# A minibinder against PhnB protein

The target is PhnB protein from Bacteroidota, possibly a single domain of it.

Target sequence: METVTPTFAPQLYIPNGVKDVDFYVNGLGAVELRRFSNDDGTIHVSELSIHGAVFHLHEETRNPASFSPLRHQGSTVTIGLFVDNVDACMARAVAAGAKITSPVQDYDYGYRQGDVTDPFGHIWMFESRI

Starting binder sequence: GMTEEEAEELGEELKELIEEDPDVKYVVVVVFLVENSDGEYYYVVAIIIYKEDKDTGELKAKVIIIKIKAKLQ

The predicted pose of the binder on its target:
């Protein structure tokens, strides 16, 4: 058996009672790989991929460390998504329900970047090398 | 319904009008096709307007989203 090369998949907490992942599919181009649902059809956990980059959505638990940013007045994490066209990605995200929290600009350190906050309060930065 | 070319022309016409405002720093127009749950196709004309806030000097974004029933060729 080959050794495991480390990688990561962030787990984003979302409110209880969420029934779809439409923002991530329509706004970020994610494909849902699998879902585990509660008995009422709401999402317990969903596994998604953006061109092979995996992340999870997990409903909140009673542990405050597992609350979504909506309950915390924000997030301490910005998720960077390296893309070919930052402007197109911003437009698709906004059309699907995200709000712009940092306008797209070219920065001196050689990146074009812009931030959105998704409907569950998670922050996504679209970025490309200039 | 509109064709893709007509949706793109609409986006560019609106961009030109918005750019007449001297406070606008730049405008981005992106046009893309979407399918709704009923299987119908729409063009989304997404217009993001970056403008300096006169009170704070900060760059702020305004968003216009236009959904147009597609005429597929």
């Amino acid at each position: 058996m080959e050794t495991v090369t480390p990688t990561f998949a962030p787990q984003l907490y979302i409110p209880n009672g969420v029934k779809d992942v439409d923002f991530y599919v329509n706004g970020l181009g994610a494909v849902e790989l699998r879902r585990f649902s509660n008995d009422d059809g709401t999402i317990h956990v969903s596994e998604l991929s953006i061109h092979g980059a995996v992340f999870h959505l997990h409903e909140e638990t009673r542990n405050p460390a597992s609350f979504s940013p909506l309950r915390h007045q924000g997030s301490t994490v910005t998720i960077g998504l390296f893309v070919d066209n930052v402007d197109a990605c911003m437009a698709r995200a906004v059309a699907a329900g995200a709000k712009i929290t940092s306008p797209v600009q070219d920065y001196d350190y050689g990146y074009r970047q812009g931030d959105v906050t998704d409907p569950f309060g998670h922050i996504w930065m679209f970025e490309s090398r200039i | 319904g509109m064709t893709e070319e007509e949706a793109e022309e609409l986006g560019e016409e609106l961009k030109e009008l918005i750019e007449e405002d001297p406070d606008v720093k730049y405008v981005v127009v992106v046009v893309f096709l979407v399918e709704n749950s009923d299987g119908e196709y729409y063009y989304v004309v997404a217009i993001i307007i970056y403008k300096e806030d006169k009170d704070t000097g900060e760059l702020k974004a305004k968003v216009i989203i236009i959904k147009i029933k597609a005429k597929l060729q």

All structures and effects described here come from computation, and none from experiment.

## The binder's sheet along the target's surface

The first design makes the substitution I65V in the binder's third strand, where Ile65 rests on the target's Ala95. It is predicted to bind more weakly than the starting binder, which remains the template, the best design so far. No reliable bound arrangement emerges, so the cost of removing one methyl group has no clear explanation.

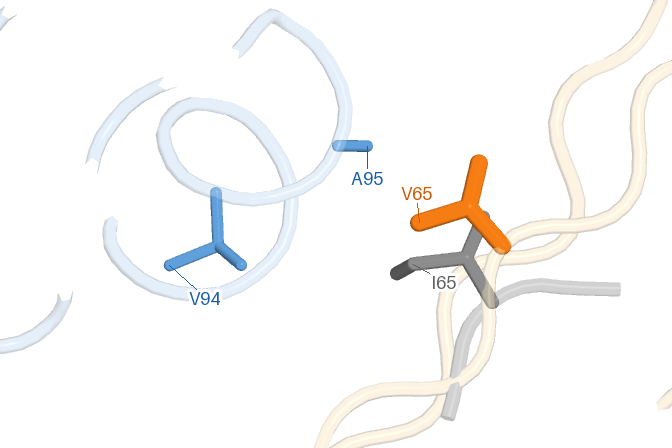
I65V near the target's Val94 and Ala95, with the old side chain in gray, the new one in orange and target residues in blue. Here and below, any dashes link polar atoms that lie close in one sampled model; the description keeps to bonds found in a majority of the models.

F32L and A46E come together. Phe32, on the first strand, lies against the target's Arg92, and Ala46, on the second, against its Ala91. This design is far less likely to bind, by the model, and its placement is uncertain. Losing the ring could matter, as could pressing a charge against a nonpolar patch of helix.

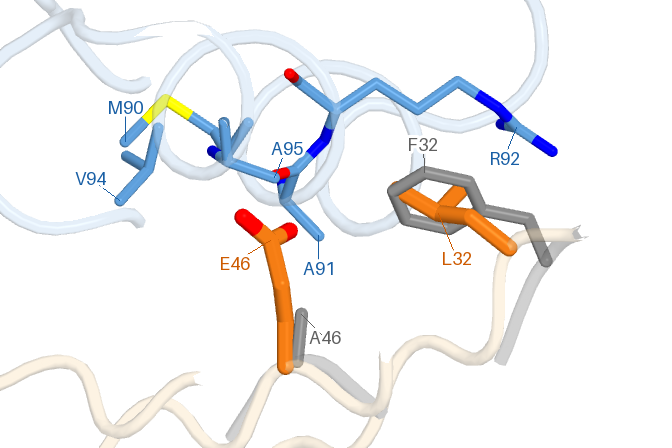
F32L and A46E, overlaid on the earlier design's pose, with the target's Met90, Ala91, Arg92, Val94 and Ala95.

V44A shortens a second-strand valine that only grazes the target's Ala95. The design is predicted to bind much worse, and it finds no dependable position on the target. So faint a contact does not explain so large a loss.

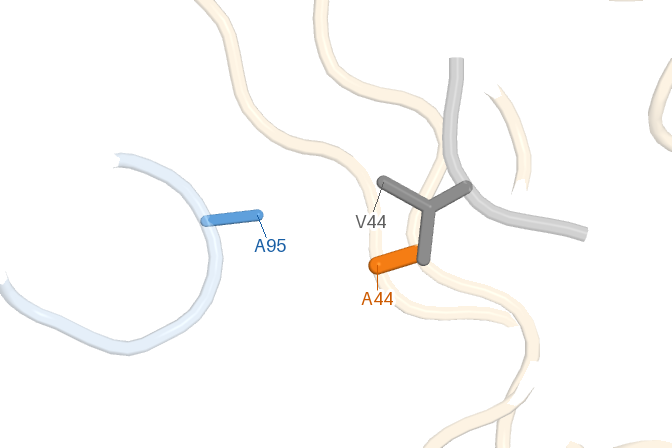
V44A beside the target's Ala95.

F32Q exchanges the ring lying on the target's Arg92 for a polar amide. Binding is predicted to be far weaker, with no trustworthy complex to inspect. As the only change, it suggests that the ring matters, perhaps because its flat face suits arginine's long side chain.

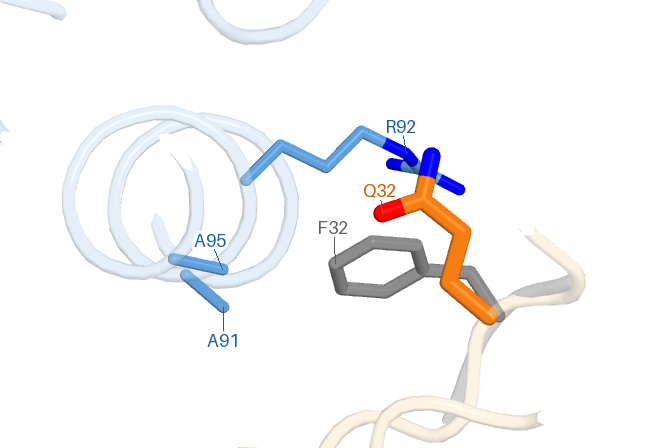
F32Q, overlaid on the earlier design's pose, with the target's Ala91, Arg92 and Ala95.

On the third strand, L59M replaces a leucine that meets the target's Pro103 and Gln105. By the model, this design is less likely to bind, and how it would sit is unresolved. Branched leucine may fit the proline ring better than flexible methionine does. The starting binder is still the template.

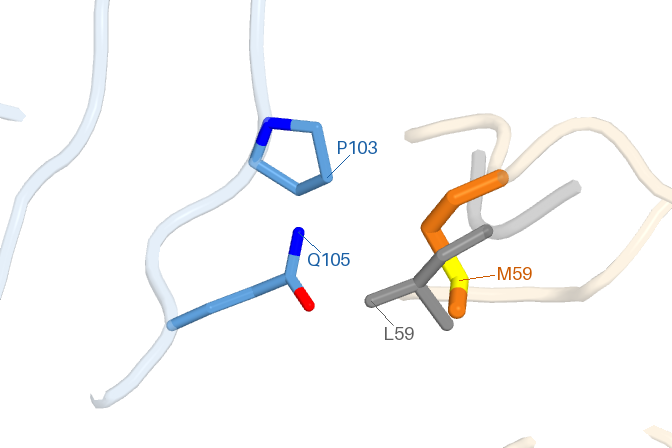
L59M next to the target's Pro103 and Gln105.

## The end of the first strand

The next design combines V34F with V44A. Val34 has no consistent contact with the target, while Val44 brushes its Ala95. The design is predicted to bind more tightly and becomes the template.

Phe34 reaches the target's Asn26, Arg92, Ala95 and Ala96, bridging two helices, and Ala44 still only skims Ala95. The binder's Glu35 backbone gains a hydrogen bond to the target's Asn26, Tyr26 gains one to the target's Arg112, and Ser37 meets its Asp20. Val30 loses the target's Ala88. Since V44A alone was unfavorable, the new ring is the likely source of the gain, although the smaller neighbor may help make room for it.

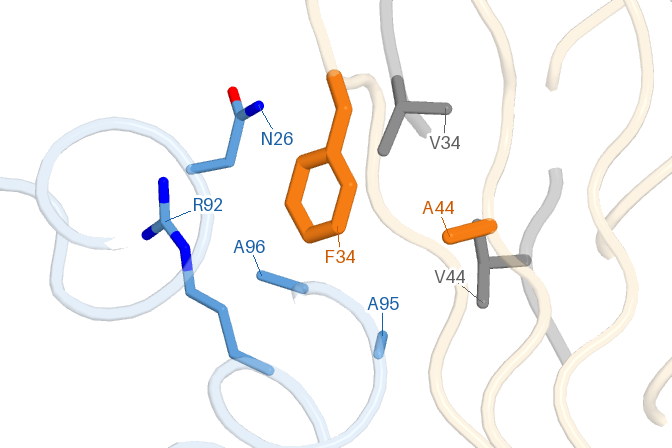
V34F and V44A with the target's Asn26, Arg92, Ala95 and Ala96.

Y26K, F34G and N36D all alter the first strand. Tyr26 hydrogen-bonds to the target's Val104 backbone and Arg112, Phe34 spans the two helices, and Asn36 lightly touches the target's Asp22. The design is predicted to bind far worse and has no well-defined placement. Glycine both removes the bridging ring and tends to destabilize strands, making it a plausible cause, but the effects cannot be separated here.

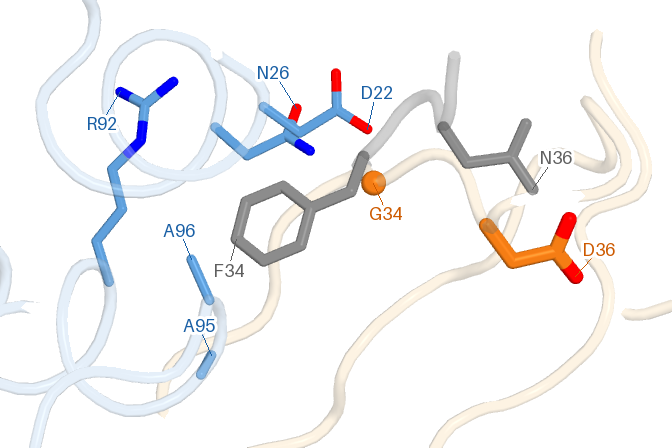
F34G and N36D, overlaid on the earlier design's pose, with the target's Asp22, Asn26, Arg92, Ala95 and Ala96.

V28I and F34W enlarge both the valine against the target's Asp87 and the ring between its helices. The resulting design is predicted to bind much more weakly. Ile28 still meets Asp87, but Trp34 retains only the target's Asn26. The binder's Ser37 loses the target's Asp20 and its backbone hydrogen bond to Asp22, and Ile48 loses the target's Ile100, while Val30 regains Ala88. Tryptophan may be too bulky for the space, though V28I could contribute.

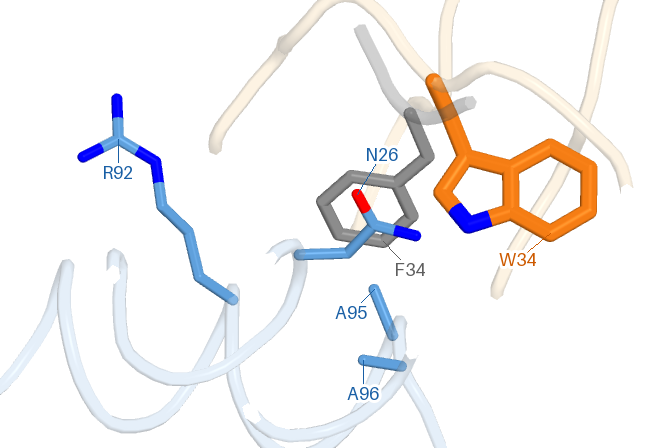
F34W with the target's Asn26, Arg92, Ala95 and Ala96.

F34L is paired with S37H, in the adjoining loop, where Ser37 touches the target's Asp20 and bonds through its backbone to Asp22. The model rates this design less likely to bind. His37 keeps the Asp20 contact and hydrogen-bonds to Asp22, but Leu34 reaches only the target's Asn26. Glu35 loses its backbone bond to that asparagine and Val63 leaves the target's Ile100, although Val30 again meets Ala88. Leucine probably lacks the reach to join the helices.

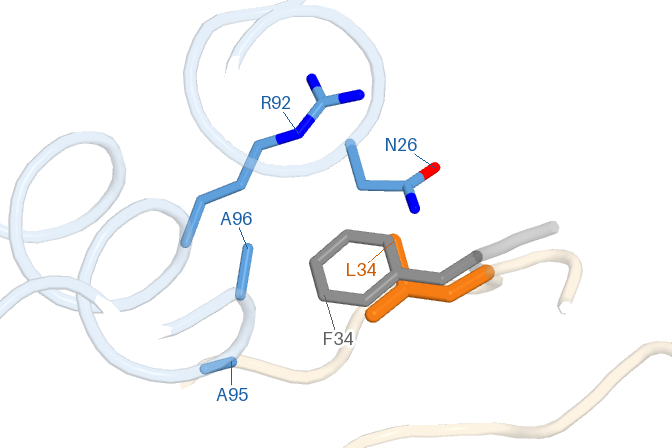
F34L with the target's Asn26, Arg92, Ala95 and Ala96.

F34M alone puts a flexible chain in place of the ring that touches the target's Asn26, Arg92, Ala95 and Ala96. It is predicted to bind worse, so the template keeps Phe34. Met34 holds these contacts except Arg92, but the backbone bonds from the binder's Glu35 and Ser37 disappear, as does the contact with the target's Asp20. A rigid ring of the right size seems to steady the neighboring backbone as well as fill the gap.

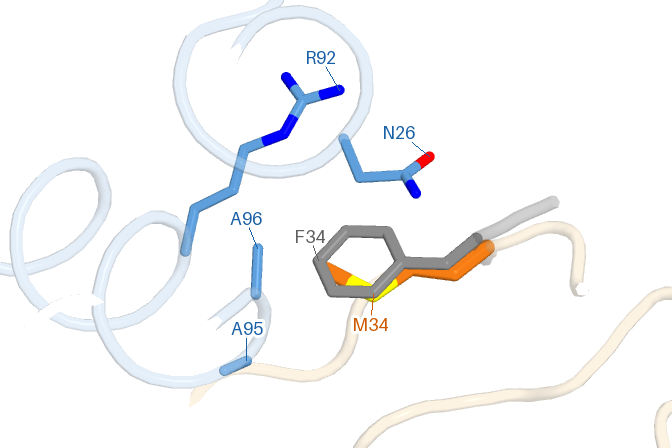
F34M with the target's Asn26, Arg92, Ala95 and Ala96.

## Across the face of the sheet

V63A trims a third-strand valine that sits against the target's Val94 and Ile100. This design is predicted to bind better, and it is carried forward as the template. Ala63 only just reaches Val94, but the binder's Phe32 and Ala46 now meet the target's Ala95. Ala46 gives up Ala91, Ser37 gives up Asp20, and Tyr26 loses its bond to the target's Arg112. Removing bulk may let the sheet settle closer to the helix around Ala95.

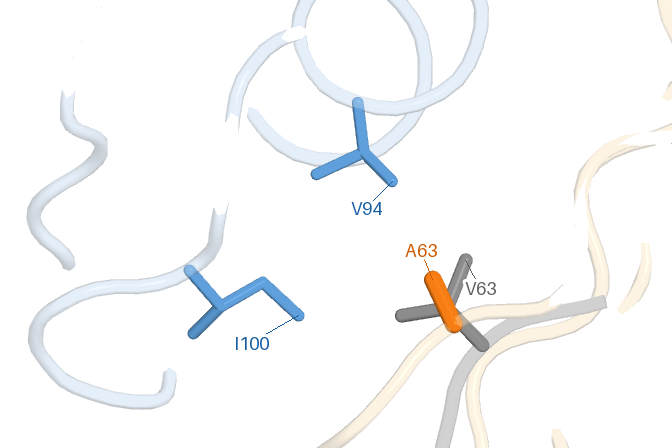
V63A near the target's Val94 and Ile100.

A46F places a ring where the binder's alanine now touches the target's Ala95. The design is far less likely to bind, by the model, which cannot place it with confidence. Together with the earlier design containing A46E, this suggests there is little room between sheet and helix here.

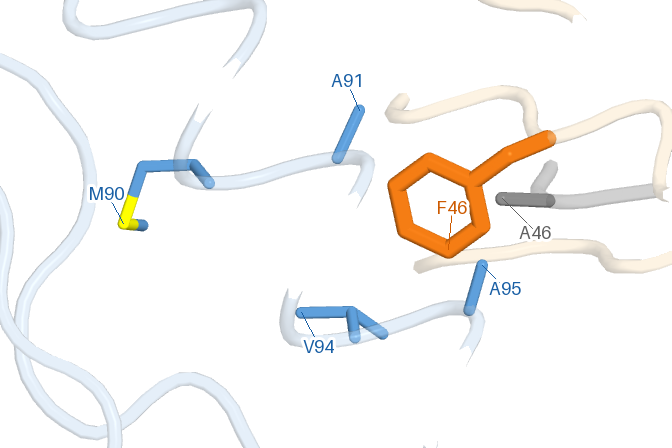
A46F with the target's Met90, Ala91, Val94 and Ala95.

I65M changes the isoleucine that, in this template, lies on the target's Val94 and Ala95. Predicted binding is much weaker, and the bound arrangement is uncertain. Methionine is longer and lacks the branch near the backbone that favors a strand, and either difference could be responsible.

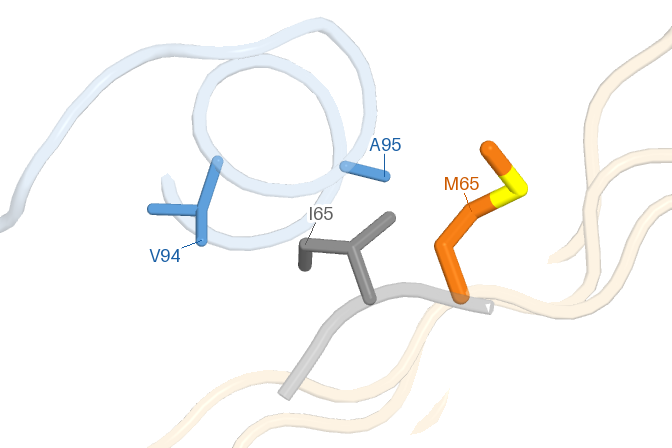
I65M near the target's Val94 and Ala95.

F32H, F34H and A61Q make the binder's face more polar. Phe32 covers the target's Ala91, Arg92 and Ala95, Phe34 bridges its helices, and Ala61 touches its Ile100. The design is predicted to bind far worse, with no convincing complex. Burying polar groups on a mostly nonpolar surface is a likely cost, though no single substitution can be blamed.

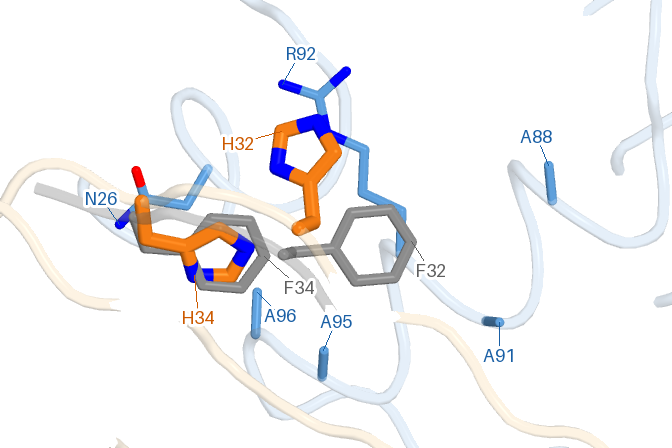
F34H and F32H with the target's Asn26, Ala88, Ala91, Arg92, Ala95 and Ala96.

F34P and Y42W replace the bridging ring and a second-strand tyrosine in faint contact with the target's Asn26. By the model, binding is much less likely, and no reliable placement is found. Proline lacks the backbone NH used in sheet hydrogen bonds and may distort the strand. The tryptophan's own effect is unknown.

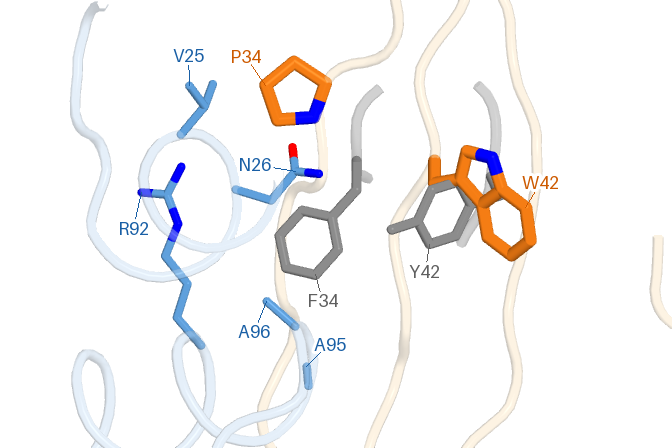
F34P and Y42W, overlaid on the earlier design's pose, with the target's Val25, Asn26, Arg92, Ala95 and Ala96.

I65V returns, now in a template carrying Phe34, Ala44 and Ala63, where Ile65 contacts the target's Val94 and Ala95. This time the design is predicted to bind more tightly, and it becomes the template. Val65 keeps the same partners, so contacts do not explain the reversal. If the sheet now sits closer to the helix, a shorter branched residue may suffice where the starting binder needed isoleucine's reach.

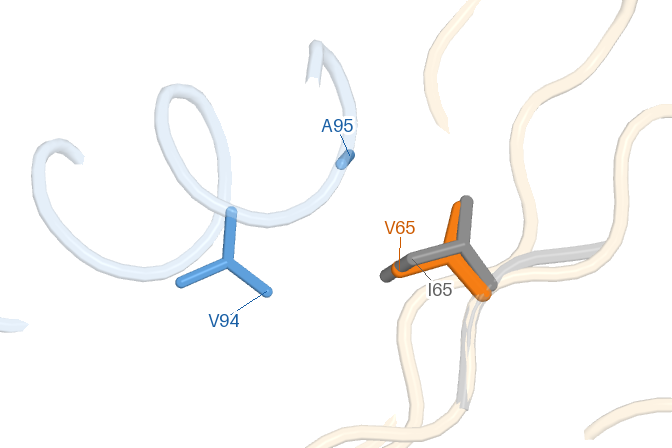
I65V near the target's Val94 and Ala95.

## The margins of the interface

K25E, Y26R and V30A change the first strand. Lys25 makes no lasting target contact, Tyr26 by now only brushes the target's Val104, and Val30 rests on its Ala91. The model finds this design more likely to bind, and all three substitutions enter the template. Neither Glu25 nor Arg26 steadily touches the target, and Ala30 only grazes Ala91, but the binder's Ile48 gains contact with the target's Met90 and Ile100. Less bulk at position 30 may allow a closer approach, though the altered charges could also matter.

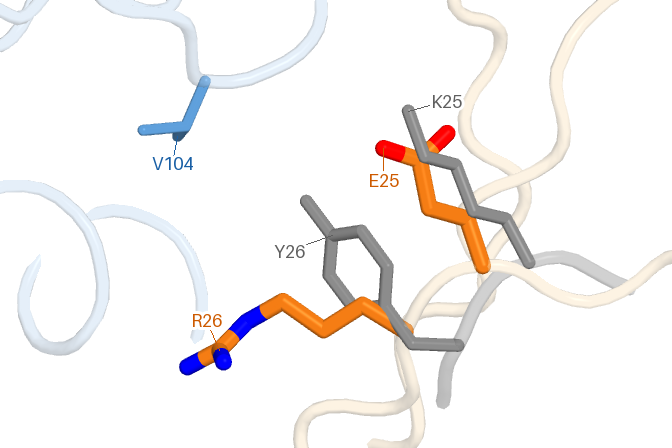
Y26R and K25E with the target's Val104.

N36D puts a negative charge on a binder residue that skims the target's Asp22. The design is predicted to bind about as well as the template, which is retained. Asp36 makes the same marginal contact, perhaps too exposed for the like charges to matter much.

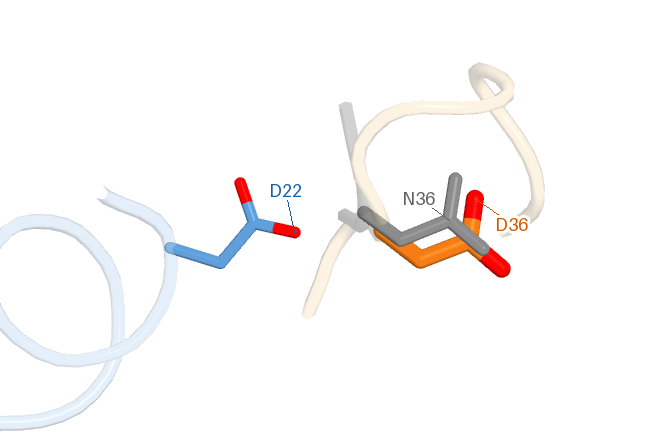
N36D beside the target's Asp22.

M2L and K62E alter a loop residue near the binder's N-terminus and a third-strand residue, neither in steady contact with the target. Predicted binding is essentially unchanged, and the template stays. The new side chains also stay clear of the target, which probably explains the indifference.

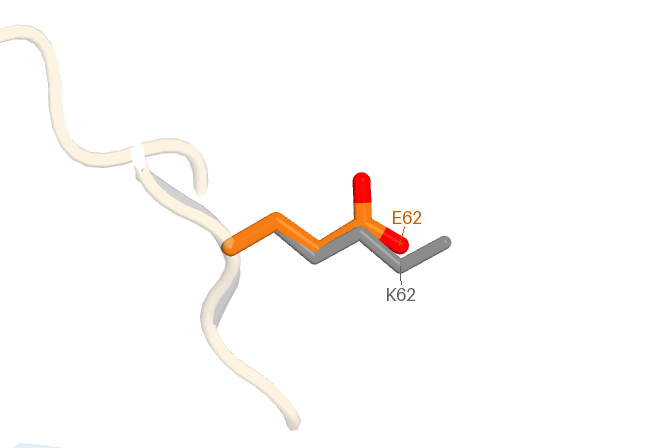
K62E, with no target residue close enough to be drawn.

## The interface as a whole

The best design carries K25E, Y26R, V30A, V34F, V44A, V63A and I65V. It is predicted to bind far better than the starting binder, with a confidently modelled interface.

Final binder sequence: GMTEEEAEELGEELKELIEEDPDVERVVVAVFLFENSDGEYYYAVAIIIYKEDKDTGELKAKAIVIKIKAKLQ

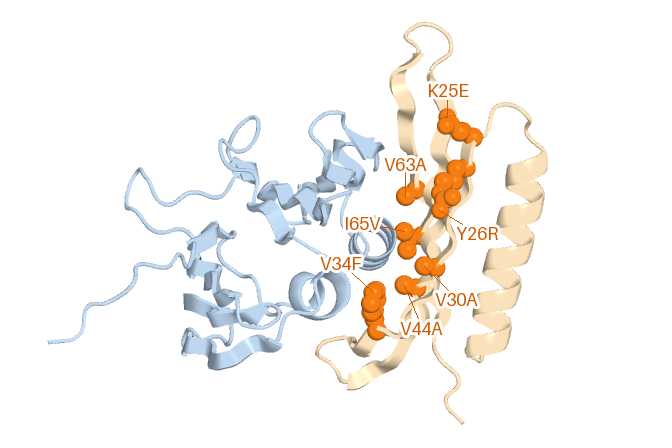
The final complex, with the target in pale blue, the binder in pale orange and side chains that differ from the start as orange spheres.

The predictions favor a largely nonpolar sheet lying close along the target's helix from Met90 to Ala96. Phenylalanine is preferred at binder position 32, over the target's Ala91, Arg92 and Ala95, and at position 34, where it links that helix to the target's Asn26. Backbone hydrogen bonds from Glu35 to the target's Asn26 and from Ser37 to its Asp22 accompany that ring.

Around the rings, the model favors small side chains: alanine at binder positions 46 and 63, and valine at 65 once its neighbors have changed. Alanine at 30 and 44 is supported only in combination with other substitutions. Further along, the binder's Ile48 covers the target's Met90, Ala91, Val94 and Ile100, while Tyr50, Leu59 and Ala61 gather around its Pro103.

The predictions argue against polar replacements for either ring, any of the tested alternatives to Phe34, bulk at position 46, and methionine at 59 or 65. They also caution against judging a substitution apart from its neighbors, since V44A and I65V are each unfavorable in the starting binder yet both belong to the best design.